The target is the SMC-Scp complex subunit ScpB from Hyphomicrobiales.

Target sequence: MVLMAVAYFQPITRAELSKIFGKEVSRDTIASLRSAALIASRRRSPTPGAPYTYVTTRHFLAAFGMETLRDLLDIEALEDAGLLSRAAAQVEAIQAEAESEEE

Starting binder: MNEEIIKILEKTLMRFMKIAFKKALKSKESSKFIKILKVVLKEVEDEDMKKEIKFMIKELEKND

Predicted structure:
């Protein structure tokens, strides 16, 4: 469920996704999502060698009938807020570590 | 723990896909959604979810 992890935790790198899932996220999976225009790659930093992050696109929102990513959060809050909040905290810790290493 | 996160993400995805499926049946955007469903089908490991996604693809192709 790489697509939903990107939607929820964006901007996020492939390495960060692998840590969330506890297994390697394949490049084929990323390529398929990019080919469908559901996600896009962005640089975290203009520094050469910086890892790409992935974000969802407006096409993703339109395909699922969402006006904004807020629609995702509202529905999630009704059913799974506790578990997804813990997942979000986990990703923030991973991202904070990555940013510290870059400095 | 990581398996729990995956299950929650899969459940959430299916909820939105069902909503989008109903909208796609009413609109002319079904061909774009079929492409998305095919991509998502590759990501899903749960056999029951695969069956639901395949059903959605089949219904949209009939409507087109």
């Amino acid at each position: 469920m790489v697509l939903m992890a990107v939607a929820y935790f964006q901007p996020i790198t492939r390495a960060e996704l692998s840590k969330i899932f506890g297994k390697e996220v394949s490049r084929d999976t990323i390529a398929s999502l990019r080919s469908a225009a559901l996600i896009a790659s962005r640089r975290r930093s203009p520094t050469p060698g910086a890892p790409y992050t992935y974000v969802t696109t407006r096409h993703f929102l339109a395909a699922f009938g969402m006006e904004t990513l807020r629609d995702l959060l509202d529905i999630e809050a009704l059913e799974d807020a506790g578990l997804l909040s813990r997942a979000a905290a986990q990703v923030e810790a991973i991202q904070a570590e990555a940013e510290s290493e870059e400095e | 723990m990581n398996e729990e996160i995956i299950k929650i993400l899969e459940k959430t995805l299916m909820r939105f896909m069902k909503i989008a499926f109903k909208k796609a049946l009413k609109s002319k955007e079904s061909s774009k959604f079929i492409k998305i469903l095919k991509v998502v089908l590759k990501e899903v490991e749960d056999e029951d979810m695969k069956k639901e996604i395949k059903f959605m693809i089949k219904e949209l192709e009939k409507n087109d």

All structures and effects on binding described here were computed, not measured, and may be mistaken.

With I5P+I8L+L13Y, predicted binding was compromised, and the starting design remained the template. Binder Ile5 had rested against target Ile20 and Ala87, Ile8 against target Leu83 and Leu84, and Leu13 against target Met1, Met4 and Phe64. The mutant could not be placed reliably. Proline may have disturbed the first helix, or tyrosine crowded a hydrophobic site.

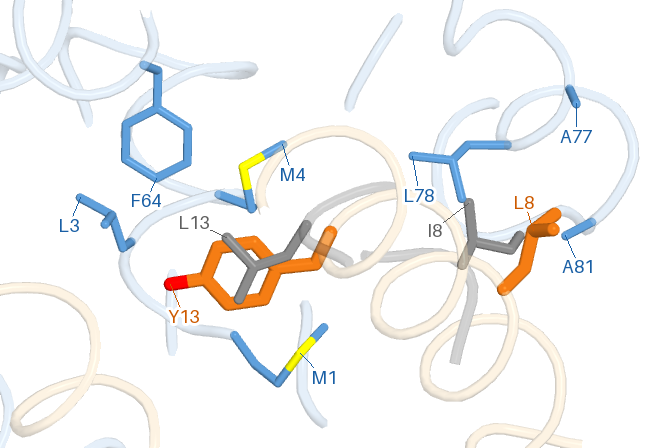
L13Y and I8L, with old side chains in gray, new ones in orange and target residues, including Met1, Met4 and Phe64, in blue. Here and below, any dashes link polar atoms that lie close in one sampled model; the text follows the consensus of the predictions, so the two can differ.

I6L+A20D was predicted to impair binding and was dropped. Binder Ile6 had touched target Phe21, and binder Ala20 target Phe64. No dependable model of the complex emerged, but a carboxylate pressed against an aromatic face seemed a likelier liability than an exchange of leucine for isoleucine.

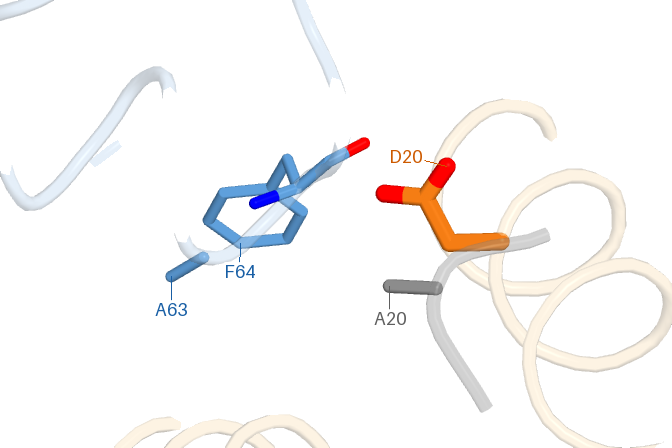
A20D beside target Ala63 and Phe64.

R15T+M17I came out indistinguishable from the template in predicted binding and was not kept. Binder Arg15 had no consistent partner, and threonine only grazed target Ile75. Isoleucine loosened the contact of binder Met17 with target Phe64, while binder Glu4 gained a salt bridge to target Arg86.

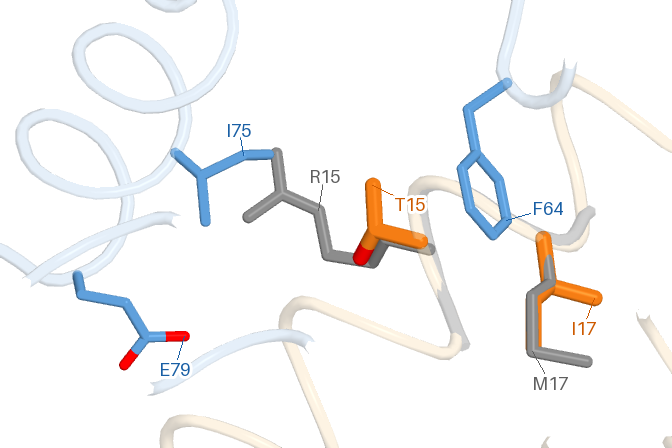
R15T and M17I with target Phe64, Ile75 and Glu79.

The predicted affinity of E10L+R15N+V39A trailed that of the template, which stayed. Binder Glu10 had lain against target Met1, and binder Val39 against target Ser32 and Leu33. Alanine may have left the latter site underfilled, but without a trustworthy structure the cause remained open.

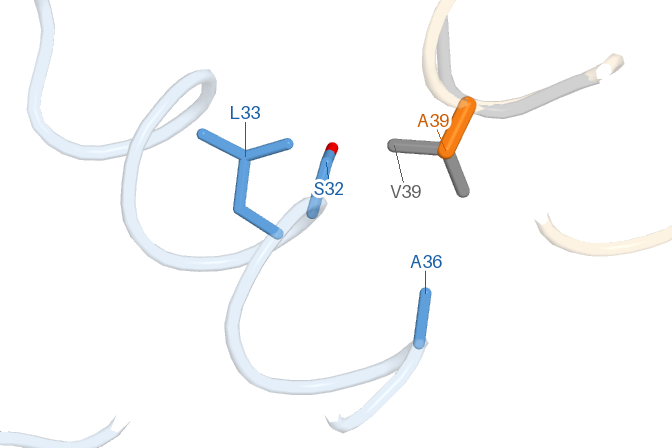
V39A facing target Ser32, Leu33 and Ala36.

I5V+R15T+E43D made the binder neither tighter nor looser in the prediction and was set aside. Binder Val5 hardly reached target Ile20, and Thr15 found no partner. Binder Glu43 had hydrogen-bonded to the backbone of target Val2 and Leu3; aspartate kept those bonds and added Met1, though it lost Thr29 and Leu33. Either acid seemed able to cap the exposed amides at the start of this target helix.

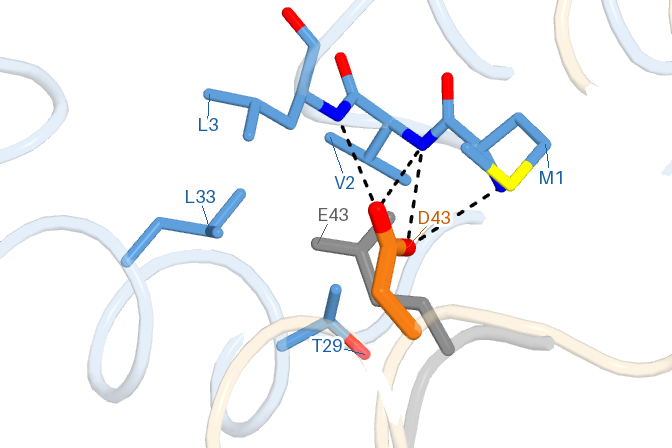
E43D with target Met1, Val2, Leu3, Thr29 and Leu33.

With I8A+K11R+F16L, predicted binding improved, and this mutant became the template. Binder Lys11 had only brushed target Asp80, whereas arginine formed salt bridges to both Glu79 and Asp80. Binder Leu16 kept the phenylalanine's contacts with target Phe64, Met66 and Leu72 and added Met4 and Ile75. Binder Ala8 sat against target Asp80 and Leu84, and the unchanged binder Arg15 now hydrogen-bonded to the backbone of target Ile75. Better charge pairing and a closer hydrophobic fit could both have contributed.

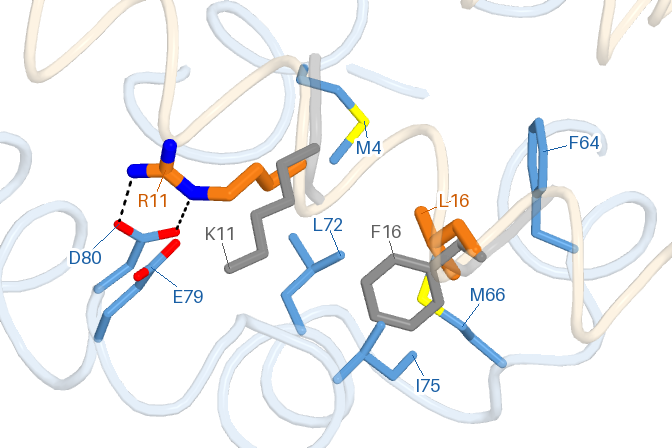
F16L and K11R among target Met4, Phe64, Met66, Leu72, Ile75, Glu79 and Asp80.

I6W+E10Y+L16W was expected to weaken binding and was discarded. Binder Trp6 spread across target Met1, Phe21 and Lys23, but Tyr10 lost the contact that glutamate had made with target Met1. Binder Trp16 reached target Phe60 and gave up Met4, and binder Arg11 parted from target Glu79. The larger rings may have displaced the helix.

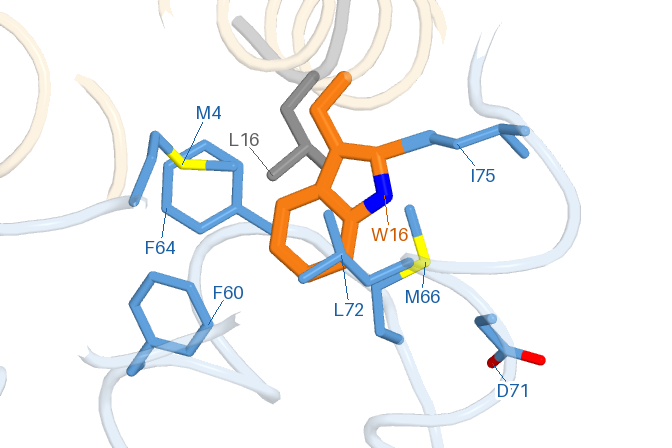
L16W with target Met4, Phe60, Phe64, Met66, Leu72 and Ile75.

L9F+L13Y was modelled as looser than the template and was not adopted. Binder Phe9 kept most of the leucine's neighbours but traded target Tyr8 for target Phe9, while binder Tyr13 added target Leu3 to Met1 and Met4. Binder Leu16 lost target Leu72, suggesting that the added bulk kept the helix from seating fully.

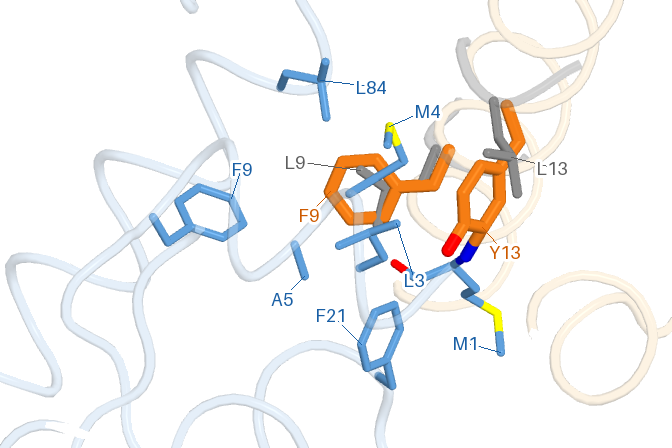
L9F and L13Y with target Met1, Leu3, Met4, Ala5, Phe9, Phe21 and Leu84.

The computed affinity of I19R+K22P exceeded that of the template, and both substitutions were carried forward. Binder Arg19 retained the isoleucine's packing on target Ile75 and added a hydrogen bond to the backbone of Gly65, although binder Arg11 lost target Glu79. Binder position 22 had no stable contact as lysine or proline. The new hydrogen bond was the visible explanation, but an effect of proline on the binder's shape could not be excluded.

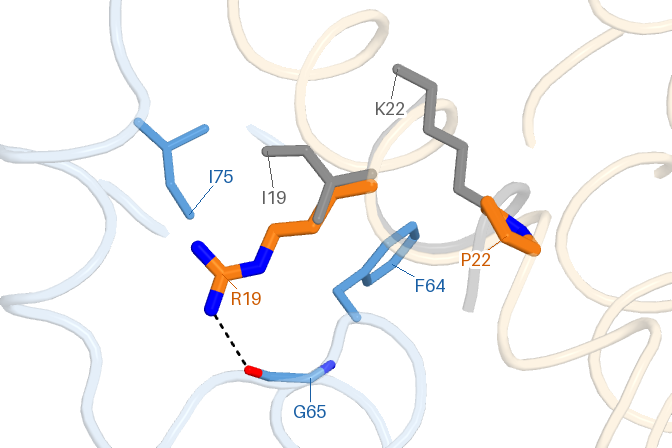
I19R and K22P with target Phe64, Gly65 and Ile75.

E10K+L16T+I36L made for a looser binder in the prediction, so the template stood. Binder Lys10 still touched target Met1, and binder Leu36 added target Ala63 to Leu38 and Phe64. Binder Thr16, however, kept only target Phe64 from the leucine's broad hydrophobic patch, and was probably too short and polar to fill it.

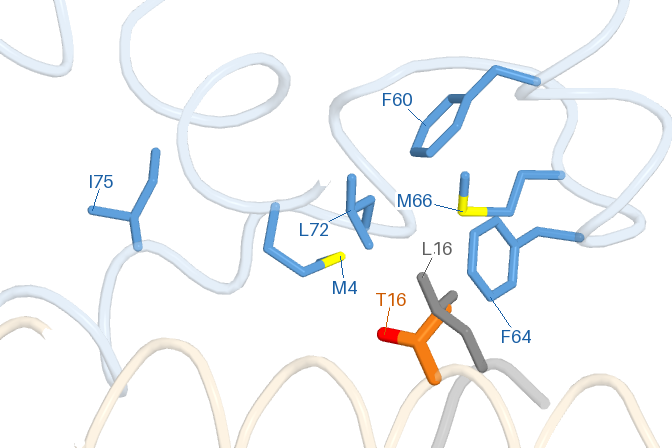
L16T with target Met4, Phe64, Met66, Leu72 and Ile75.

With R15F+F33Y, predicted binding suffered, and neither substitution was retained. Binder Phe15 touched target Ile75 but could not replace the arginine's backbone hydrogen bond, and it lost target Glu76 and Ala77. Binder Tyr33 only skimmed target Phe64, against which phenylalanine had packed. Arg15 had been dispensable in the starting design, but may have become useful once it engaged this stretch.

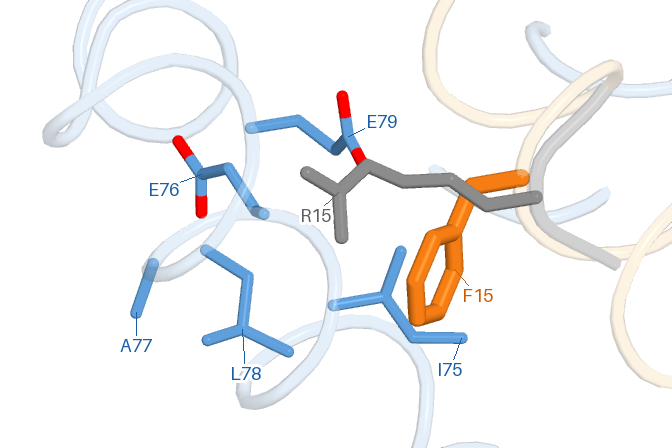
R15F beside target Ile75, Glu76 and Ala77.

N2G+T12V+M49F made no appreciable difference to predicted binding and was left behind. Binder Gly2 largely gave up the asparagine's contact with target Phe21, and binder Val12 kept target Tyr8 and Glu76 but lost Met4. Binder position 49 stayed out of the interface.

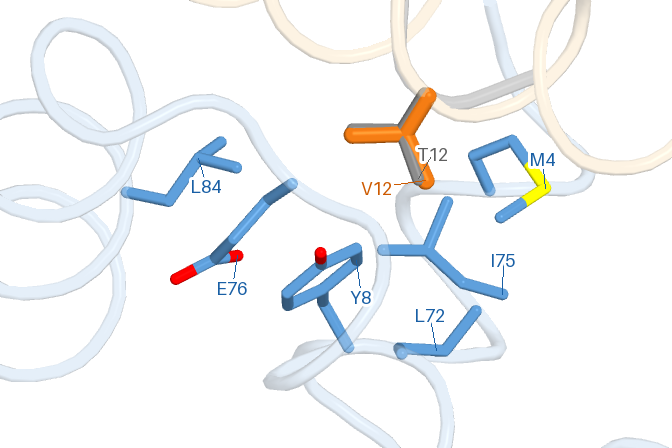
T12V with target Met4, Tyr8 and Glu76.

I6T+K32Y was modelled as tighter than the template and replaced it. Binder Lys32 had scarcely reached target His59; tyrosine packed against His59 and Ala36 and hydrogen-bonded to the Ala36 backbone. Binder Thr6 touched target Phe21 more lightly than isoleucine had. The contacts thus pointed to the tyrosine, though it was never tested alone.

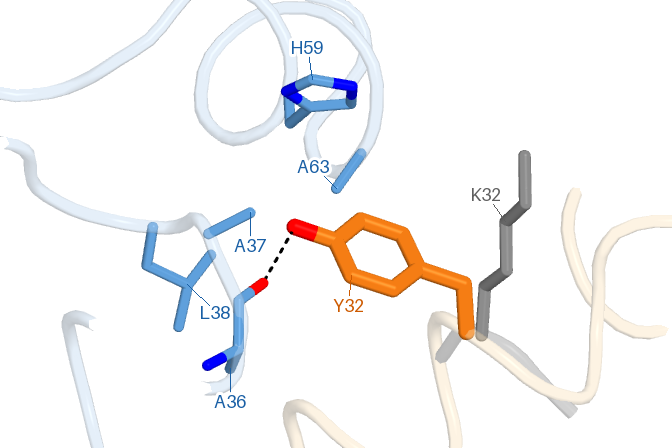
K32Y with target Ala36, Leu38, His59 and Ala63.

The predicted affinity of M17I+I36V+V39T surpassed that of the template, and this mutant took its place. Binder position 17 remained marginal to target Phe64, and binder Val36 kept target Leu38 and Phe64. Binder Thr39 added target Ala36 to Ser32 and Leu33, while binder Tyr32 lost its packing on that alanine. These small shifts did not clearly explain the gain.

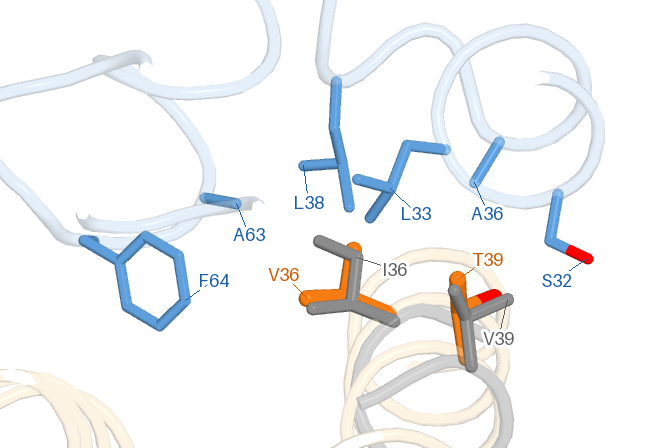
V39T and I36V with target Ser32, Leu33, Ala36, Leu38 and Phe64.

A20I+K35E+E45F left the binder looser in the prediction and was rejected. Binder Ile20 still met target Phe64, but Glu35 lost the lysine's hydrogen bond to the backbone of target Ser35, as expected when an acceptor replaces a donor. Binder Phe45 forfeited the glutamate's salt bridge to target Lys23. These polar losses plausibly explained the decline.

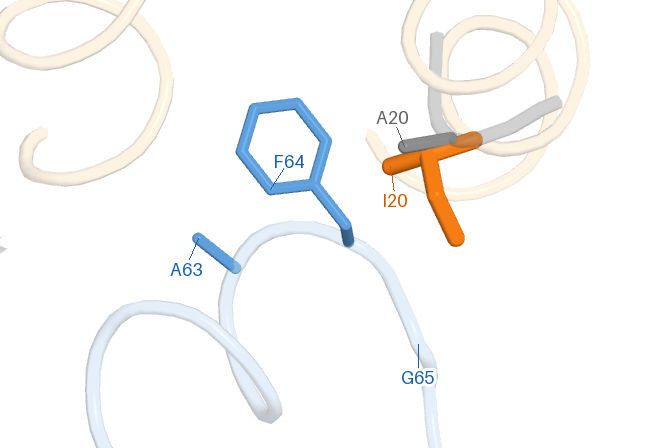
A20I beside target Ala63, Phe64 and Gly65.

With L9Q+R15M, predicted binding was severely compromised, and the template was unchanged. Binder Gln9 hydrogen-bonded to the backbone of target Met1 but abandoned the leucine's contacts with target Tyr8, Phe21 and Leu84. Binder Met15 lost the arginine's hydrogen bond to target Ile75. Putting an amide into a hydrophobic pocket while removing a polar anchor probably accounted for the size of the drop.

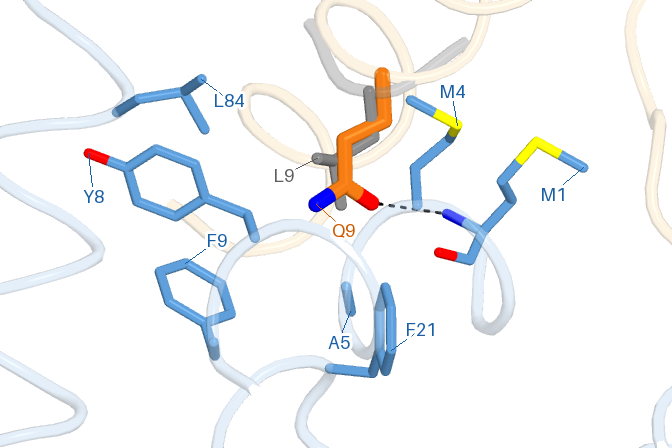
L9Q with target Met1, Met4, Ala5, Tyr8, Phe21 and Leu84.

T12V+E43M was predicted to impair binding sharply and was also dropped. Binder Met43 touched target Met1 and Leu33 but could not cap the backbone of Val2 and Leu3. Binder Val12 lost target Met4 and the hydrogen bond that threonine by now made to target Tyr8. T12V had been tolerated earlier, which cast suspicion on E43M, although that earlier template had lacked the Tyr8 bond.

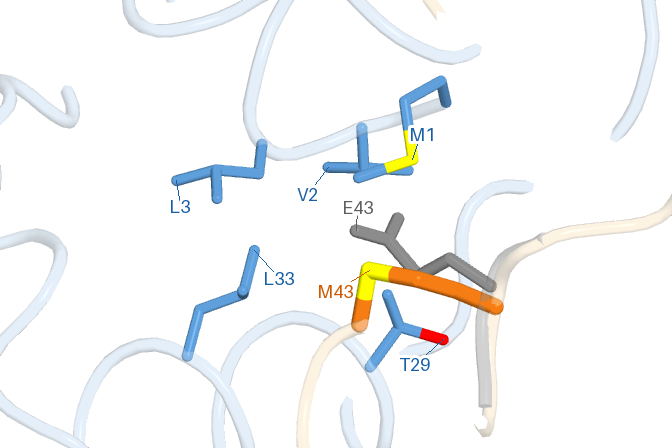
E43M with target Met1, Val2, Leu3, Thr29 and Leu33.

The best design was therefore the template reached with M17I+I36V+V39T, which also carried I8A+K11R+F16L, I19R+K22P and I6T+K32Y. It was predicted to bind far better than the starting design, with a confidently modelled interface.

Final binder: MNEEITKALERTLMRLIKRAFPKALKSKESSYFIKVLKTVLKEVEDEDMKKEIKFMIKELEKND

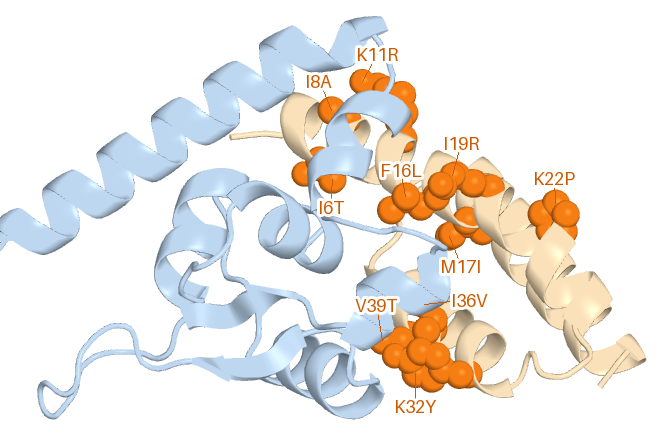
The final complex, with the target in pale blue, the binder in pale orange and side chains that differ from the start as orange spheres.

Since substitutions always came in groups, the preferences at individual positions remained inferences. The predictions favored a hydrophobic face of moderately sized side chains on the binder's first helix: Leu9 against target Met4, Tyr8, Phe21 and Leu84, Leu13 against target Met1 and Met4, and Leu16 among target Phe64, Met66, Leu72 and Ile75. Small binder residues suited position 8, against target Leu84, and position 20, against target Phe64. On the second helix, binder Phe33 and Val36 also covered target Phe64, and Thr39 fitted against target Ser32, Leu33 and Ala36.

Around this core, the predictions favored polar anchors, many directed at the target's backbone. Foremost was an acid at binder position 43, glutamate or aspartate, capping target Val2 and Leu3. Binder Arg15 and Arg19 bonded to the backbone at target Ile75 and Gly65, and binder Tyr32 and Lys35 to that at target Ala36 and Ser35. Binder Thr12 bonded to target Tyr8, while binder Arg11 and Glu45 paired with target Asp80 and Lys23.

The predictions disfavored mutants that put aromatic or polar side chains at binder positions 9 and 16, tyrosine at 13, an acid or a bulkier residue at 20, or proline at 5. They also went against those that replaced established anchors at 15, 43 and 45 with hydrophobic side chains.